Q: The target is a nucleotidyltransferase domain-containing protein from Paenibacillus.

Target sequence: MNKLTAEQISTLTDVEQKSIHKLKERVSEIFHLQSLILFGSKARGDFEDSSDVDVLVLVEEEKDWHNQEKLSDITFEINMKYDTQLTCILENCRNWETEDEGIWLPLKDNISREGIVIEI

Starting binder: QNYFDDEFERNYRLLMRYPRFRRRARRQWYYFEYGARTRRQRDDNERAFPALVEKMARYVREHLLR

Co-folded model of the target and the binder:
Amino acid sequence: MNKLTAEQISTLTDVEQKSIHKLKERVSEIFHLQSLILFGSKARGDFEDSSDVDVLVLVEEEKDWHNQEKLSDITFEINMKYDTQLTCILENCRNWETEDEGIWLPLKDNISREGIVIEI
Amino acid sequence: QNYFDDEFERNYRLLMRYPRFRRRARRQWYYFEYGARTRRQRDDNERAFPALVEKMARYVREHLLR
């Protein structure tokens, strides 16, 4: 899986790059962030002007209601501030790695094939 | 218990009028629906999605409605 900075990902606009930096900052304040992985049309390069920026957020914490709400709040605030369309998925990094029954395998297969690990 | 009540439907219908919020709600539900593989994950998602929809609908009412 390729590793690129937000600035090296040519499919992201300037504001999308800024929103991803803010996402990393905000998520790191409340989670033990392992990685951010860009996927979907922005990772594949077949996006349209209105395409979402799909990001997998891998953390050491559990995927539960409270943690999903916290990530949703962060994402909503960033999208309002920068006028972006980040769509984030929260996953526990151990569950993601082990292909636990709680992981949607078709999604994992797609992300493994097309994903870009966002450096810093 | 049932987080998809009349208030949810009212909020969801409001979001469908605004393309950016419609797209985000549909994509988030898609990931919740197809990503939940345990009963606990499904219960968490059914609680989390209406909360997200309510937050978006509140933003629309405060900033985009006249």

A: All structures and binding effects here are computed predictions rather than experimental measurements.

Q: What happens with R to A at position 23 and R to K at position 37 of the binder?

A: The variant ranks lower than the start, which remains the baseline. Neither design docks reliably, so contacts cannot explain the drop.

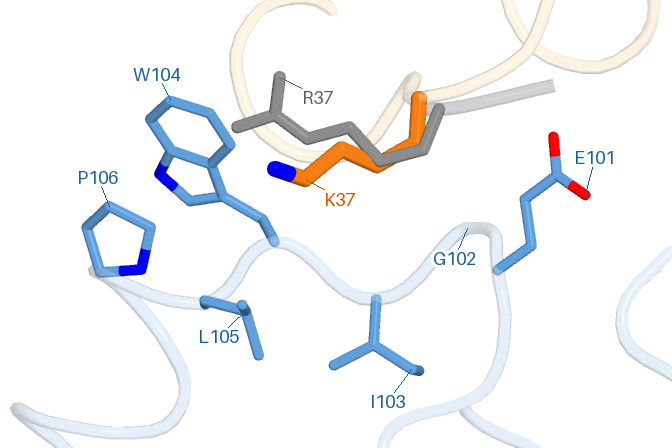
R to K at position 37 near target I103 and W104, with the old side chain gray, the new one orange and target residues blue. Dashes in these pictures mark polar contacts in a single prediction; the discussion ignores those that don't recur across predictions.

Q: And R to D at position 24 with R to L at position 47?

A: The predicted effect is negative. These substitutions remove positive charge from helices 2 and 3, but the binder's placement stays uncertain, as does the cause.

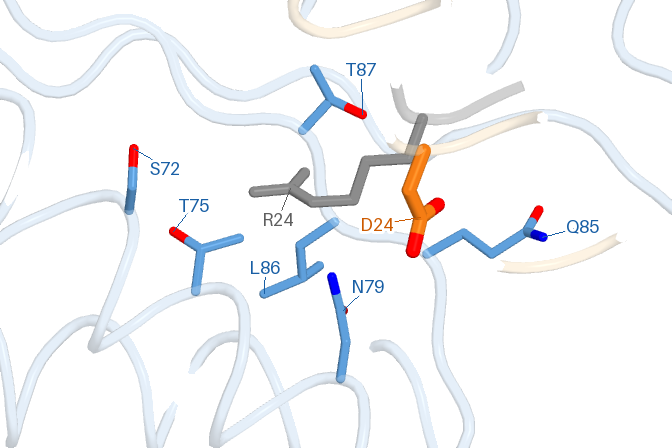
R to D at position 24, near target N79 and Q85.

Q: What about R to H at position 47 with Y to W at position 59?

A: This variant ranks higher and becomes the baseline. It settles into a defined pose, with helix 3 resting H47 against target W65, and W59 against target F76 and M80. The larger tryptophan may cover that hydrophobic patch better, though either substitution could be responsible.

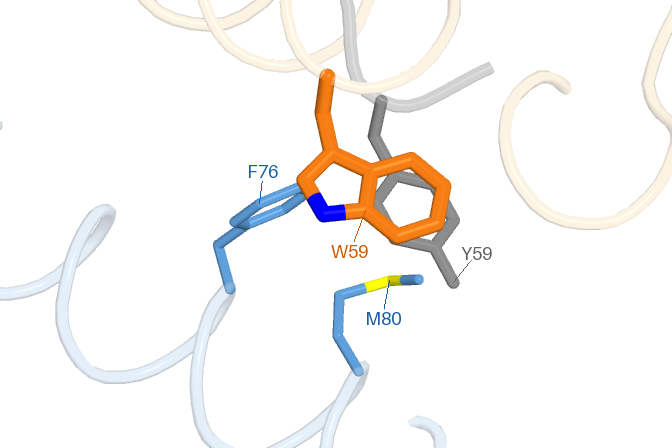
Y to W at position 59, near target F76 and M80.

Q: How about R to L at position 37 with M to D at position 56?

A: Binding is predicted to be weaker. In the baseline, loop residue R37 lies against target G102, I103 and W104, and M56 against target F76. The variant has no dependable pose; placing a carboxylate beside that phenyl ring may be one cost.

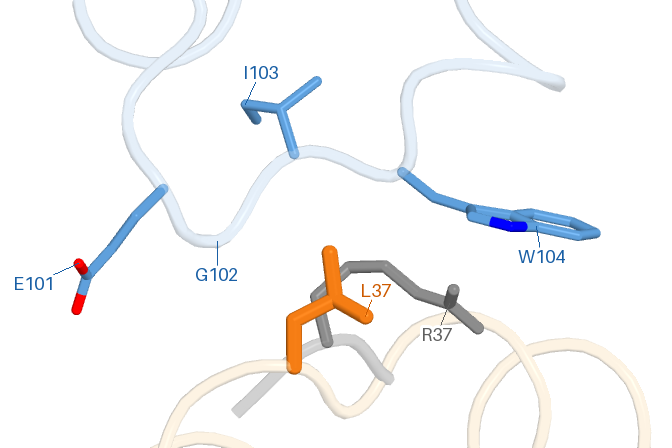
R to L at position 37, near target G102, I103 and W104.

Q: What of Q to N at position 41 and N to G at position 45?

A: The pair ranks lower, and its docking is uncertain. Binder Q41 hydrogen-bonds to the backbone of target G102, while N45 only grazes target Q68. The shorter asparagine may not reach, and glycine may loosen helix 3.

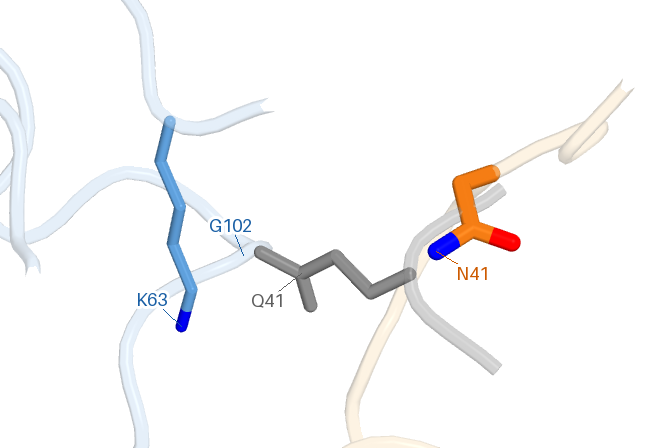
Q to N at position 41, overlaid on the earlier design's pose, near target K63 and G102.

Q: And R to G at position 27 with Y to Q at position 34?

A: The predicted effect is negative. On helix 2, R27 forms salt bridges with target D52 and D54, and Y34 leans on target W104. Losing the charge, the ring or both could explain why the pose becomes unreliable.

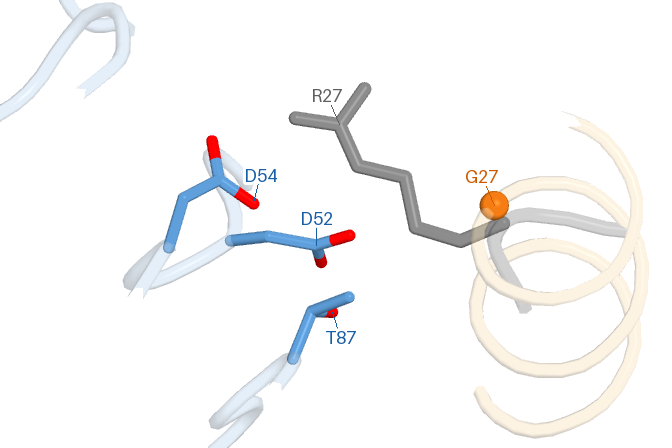
R to G at position 27, near target D52, D54 and T87.

Q: What does R to S at position 27 do alongside T to Y at position 38?

A: This variant ranks far lower, with no settled placement. Serine cannot replace the salt bridges of R27, and tyrosine adds bulk where loop residue T38 just brushes target G102. Either might hurt.

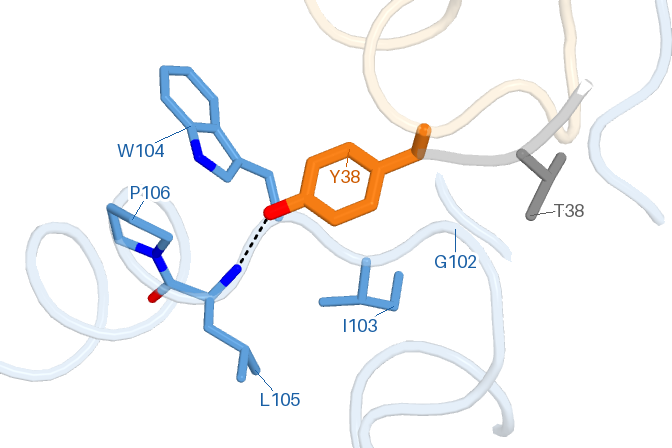
T to Y at position 38, near target G102 and W104.

Q: How do R to D at position 37 and N to E at position 45 fare?

A: The variant is predicted to bind far more weakly. Acids replace binder residues that sit by target G102 to W104 and by Q68. Nearby target E101 might repel the aspartate, but no trustworthy pose confirms this.

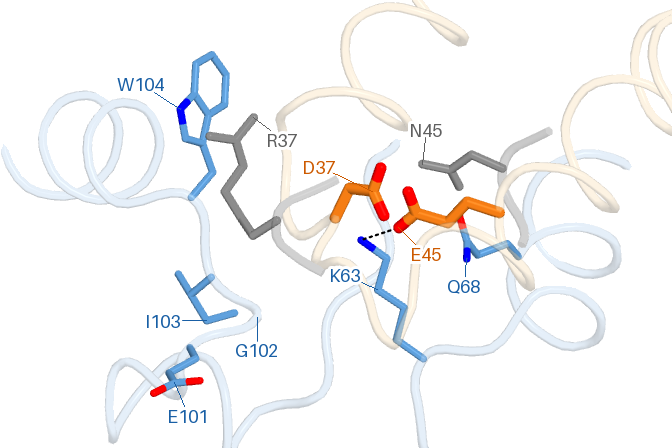
R to D at position 37 and N to E at position 45, near target Q68, E101 and W104.

Q: And R to F at position 27 with Y to E at position 34?

A: The predicted effect is strongly negative, and the docking is unresolved. The chemistry looks mismatched: a nonpolar ring replaces the partner of target D52 and D54, while an acid replaces the ring against target W104.

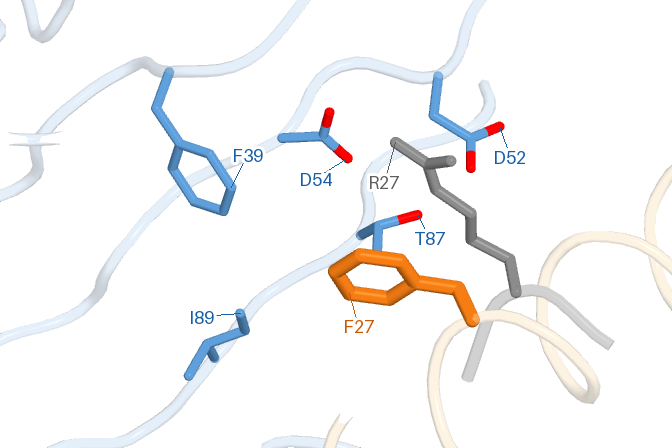
R to F at position 27, near target F39, D52 and D54.

Q: What about R to W at position 23, Y to W at position 31 and D to E at position 44?

A: Together they rank far lower. Binder R23 pairs with target D52, Y31 hydrogen-bonds to target D54 amid F39, T87 and I89, and D44 touches target W65. Tryptophans may disrupt the polar contacts or crowd the site, though the variant cannot be placed reliably.

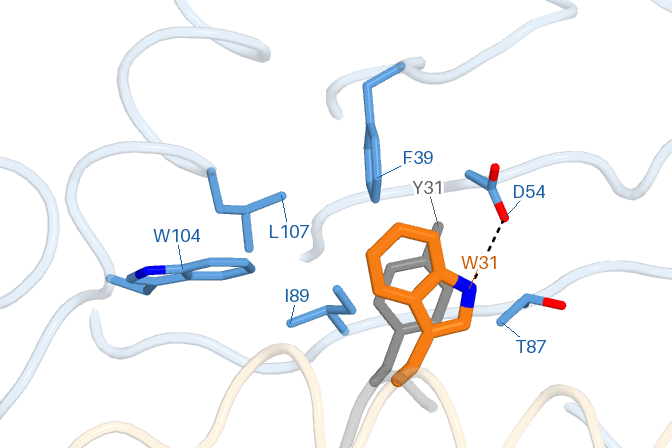
Y to W at position 31, near target F39, D54 and I89.

Q: And Q to N at position 28 with Y to R at position 30?

A: Much weaker binding is predicted, without a clear pose. Binder Q28 lightly touches target T87 and C88, and Y30 rests on target W104. Shorter reach or lost aromatic packing could contribute.

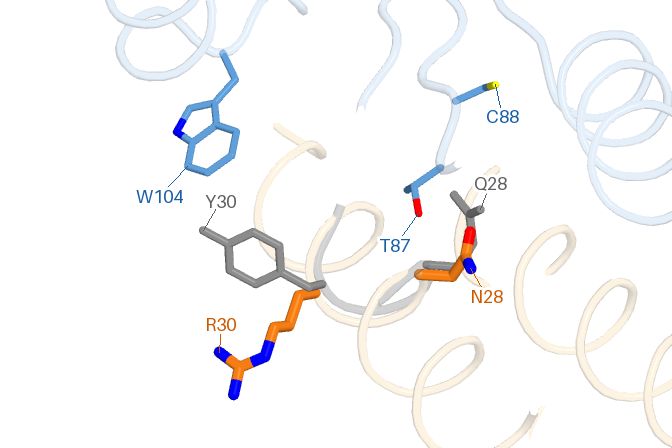
Q to N at position 28 and Y to R at position 30, near target T87, C88 and W104.

Q: What comes of R to Q at position 23, G to I at position 35 and H to Y at position 47?

A: The variant ranks far lower and has no convincing placement. Glutamine gives up the salt bridge to target D52, isoleucine adds bulk near target G102 and W104, and tyrosine enlarges the ring against target W65. Their effects cannot be separated.

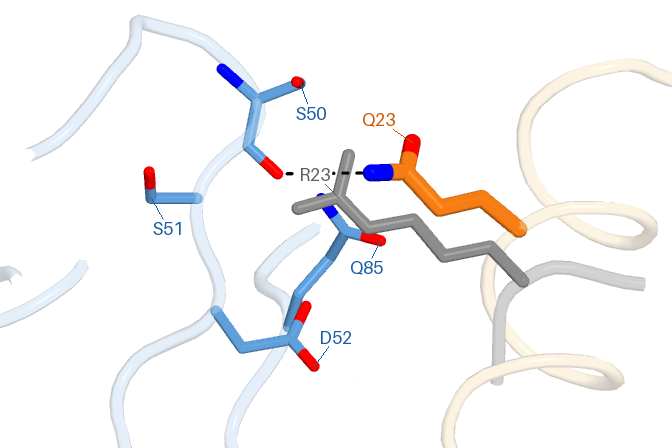
R to Q at position 23, near target S50 and D52.

Q: How about R to Y at position 27 with Y to W at position 34?

A: The predicted effect is strongly negative. Target D52 and D54 lose a positive partner, and a larger ring may fit poorly beside target W104, although the new contacts are uncertain.

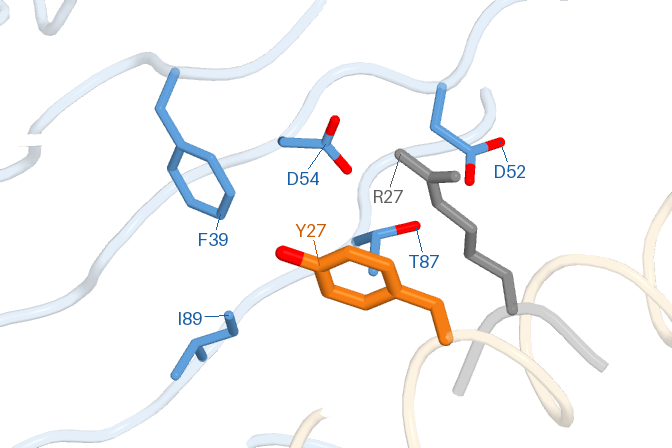
R to Y at position 27, near target D52, D54 and T87.

Q: And R to L at position 24 with Y to A at position 34?

A: This variant is predicted to bind far more tightly and becomes the baseline. Where R24 touches target N79 and hydrogen-bonds to the T84 backbone, L24 lies against target Q85. A34 trades tyrosine's packing for glancing contact with target I103, W104 and L107.

Elsewhere, binder Q28 gains a hydrogen bond to the target C88 backbone, and the G35 backbone gains one to target K63, while Y30 leaves target W104 and Q41 loses its bond to target G102. The smaller side chains may let helix 2 reseat, but neither substitution earns the credit alone.

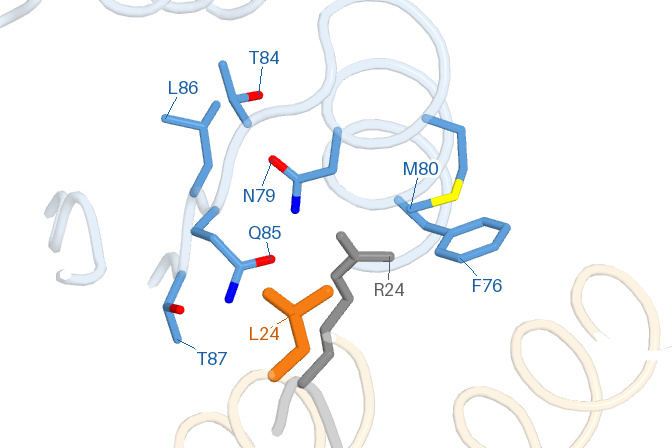
R to L at position 24, near target N79, T84 and Q85.

Q: What about Y to L at position 31, G to S at position 35 and Q to E at position 41?

A: The variant ranks far higher, and all three carry into the baseline. L31 keeps contact with target F39, T87 and I89, giving up L107 and the hydrogen bond to D54. S35 retains the backbone bond to target K63. Unlike the unengaged Q41, E41 forms a salt bridge with that lysine, a plausible but unisolated source of the gain.

Binder A34 also settles against target L107. The improvement comes despite R23 and R27 losing their salt bridges to target D52, and N45 its hydrogen bond to target Q68.

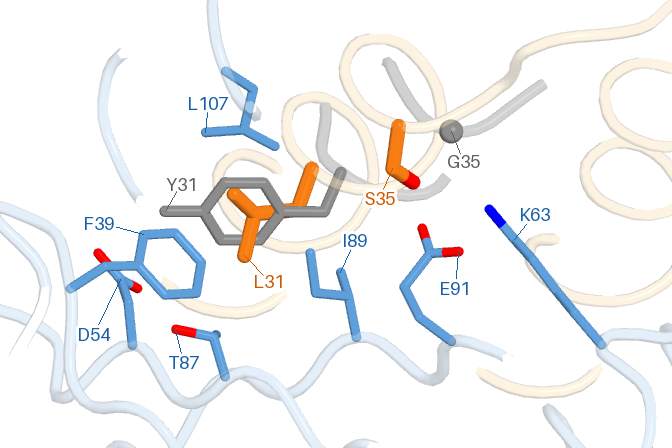
Y to L at position 31 and G to S at position 35, near target F39, K63 and I89.

Q: And F to M at position 21, F to L at position 32 and E to A at position 46?

A: The ranking is about the same, so the baseline stays. M21 keeps contact with target M80 and adds F76, L32 still meets target Q68, and position 46 remains unengaged. Binder K55 switches its salt bridge from target D73 to E77, suggesting an exchange of comparable contacts.

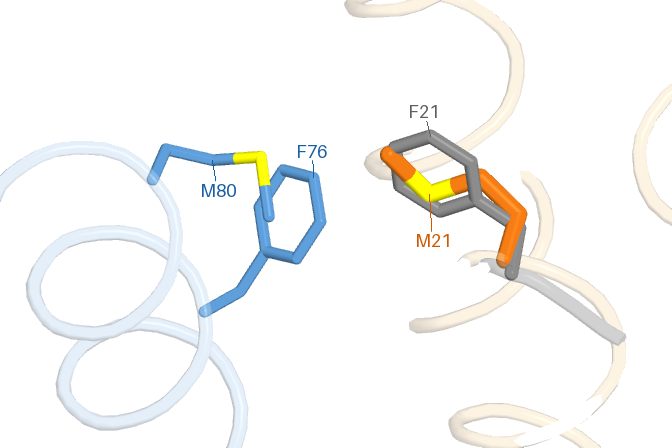
F to M at position 21, near target F76 and M80.

Q: What follows from F to G at position 32, D to R at position 44 and A to G at position 48?

A: Predicted binding weakens. G32 loses contact with target Q68, R44 keeps target W65 but loses D64, and position 48 brushes target W65 instead of Q68. Lost packing and helices loosened by glycine are both possible causes.

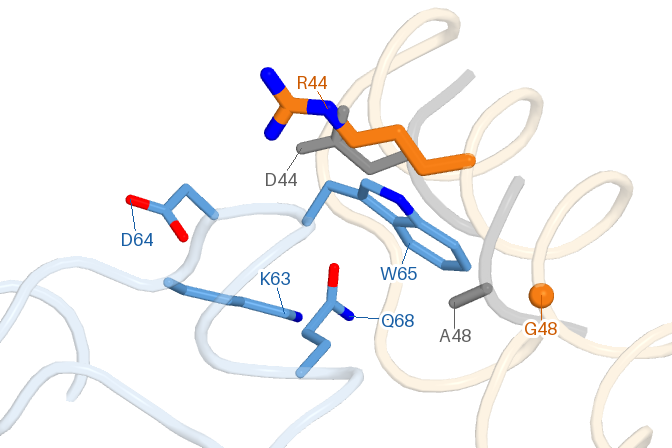
D to R at position 44 and A to G at position 48, near target D64, W65 and Q68.

Q: And D to E at position 6 with E to A at position 46?

A: The predicted effect is roughly neutral, leaving the baseline unchanged. That fits positions with no lasting target contact before or after.

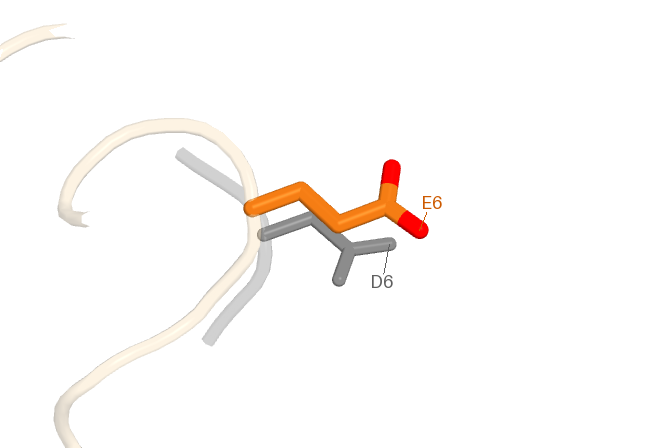
D to E at position 6, with no target residue close enough to draw.

Q: Which design is best overall?

A: The one carrying L24, L31, A34, S35, E41, H47 and W59, which ranks far higher than the start: QNYFDDEFERNYRLLMRYPRFRRLARRQWYLFEASARTRRERDDNEHAFPALVEKMARWVREHLLR

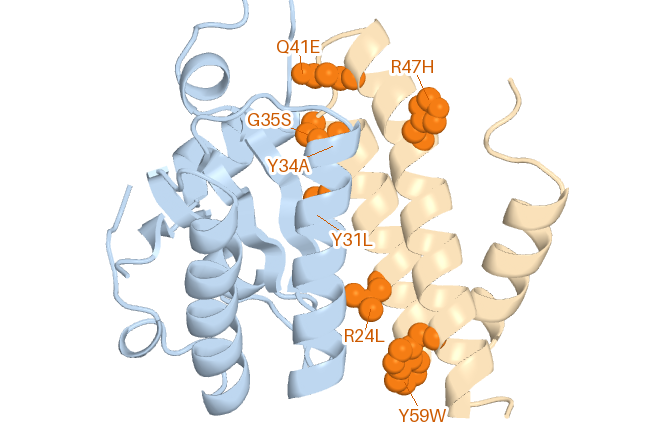
The final complex, with the target pale blue, the binder pale orange and side chains that differ from the start as orange spheres.

Q: What does this target want from a binder?

A: On helix 2, the predictions favor arginines facing acidic and polar sites: R20 at target D83, R23 at S50 and D52, and R27 at D54. They favor compact nonpolar side chains at binder positions 24, 31 and 34, with Q28 reaching the target C88 backbone. In the loop, R37 pairs with target E91 and D100, despite the like charge of target K108 nearby.

On helix 3, they favor an acid at position 41 for target K63, D44 and H47 against target W65, K55 for target D73, and hydrophobic M56 and W59 over the target's F76 and M80 patch.

They disfavor replacing binder R23, R27 or R37, putting an acid at position 56, and adding glycines to the helices. Because every variant combines substitutions, each single-position preference remains an inference.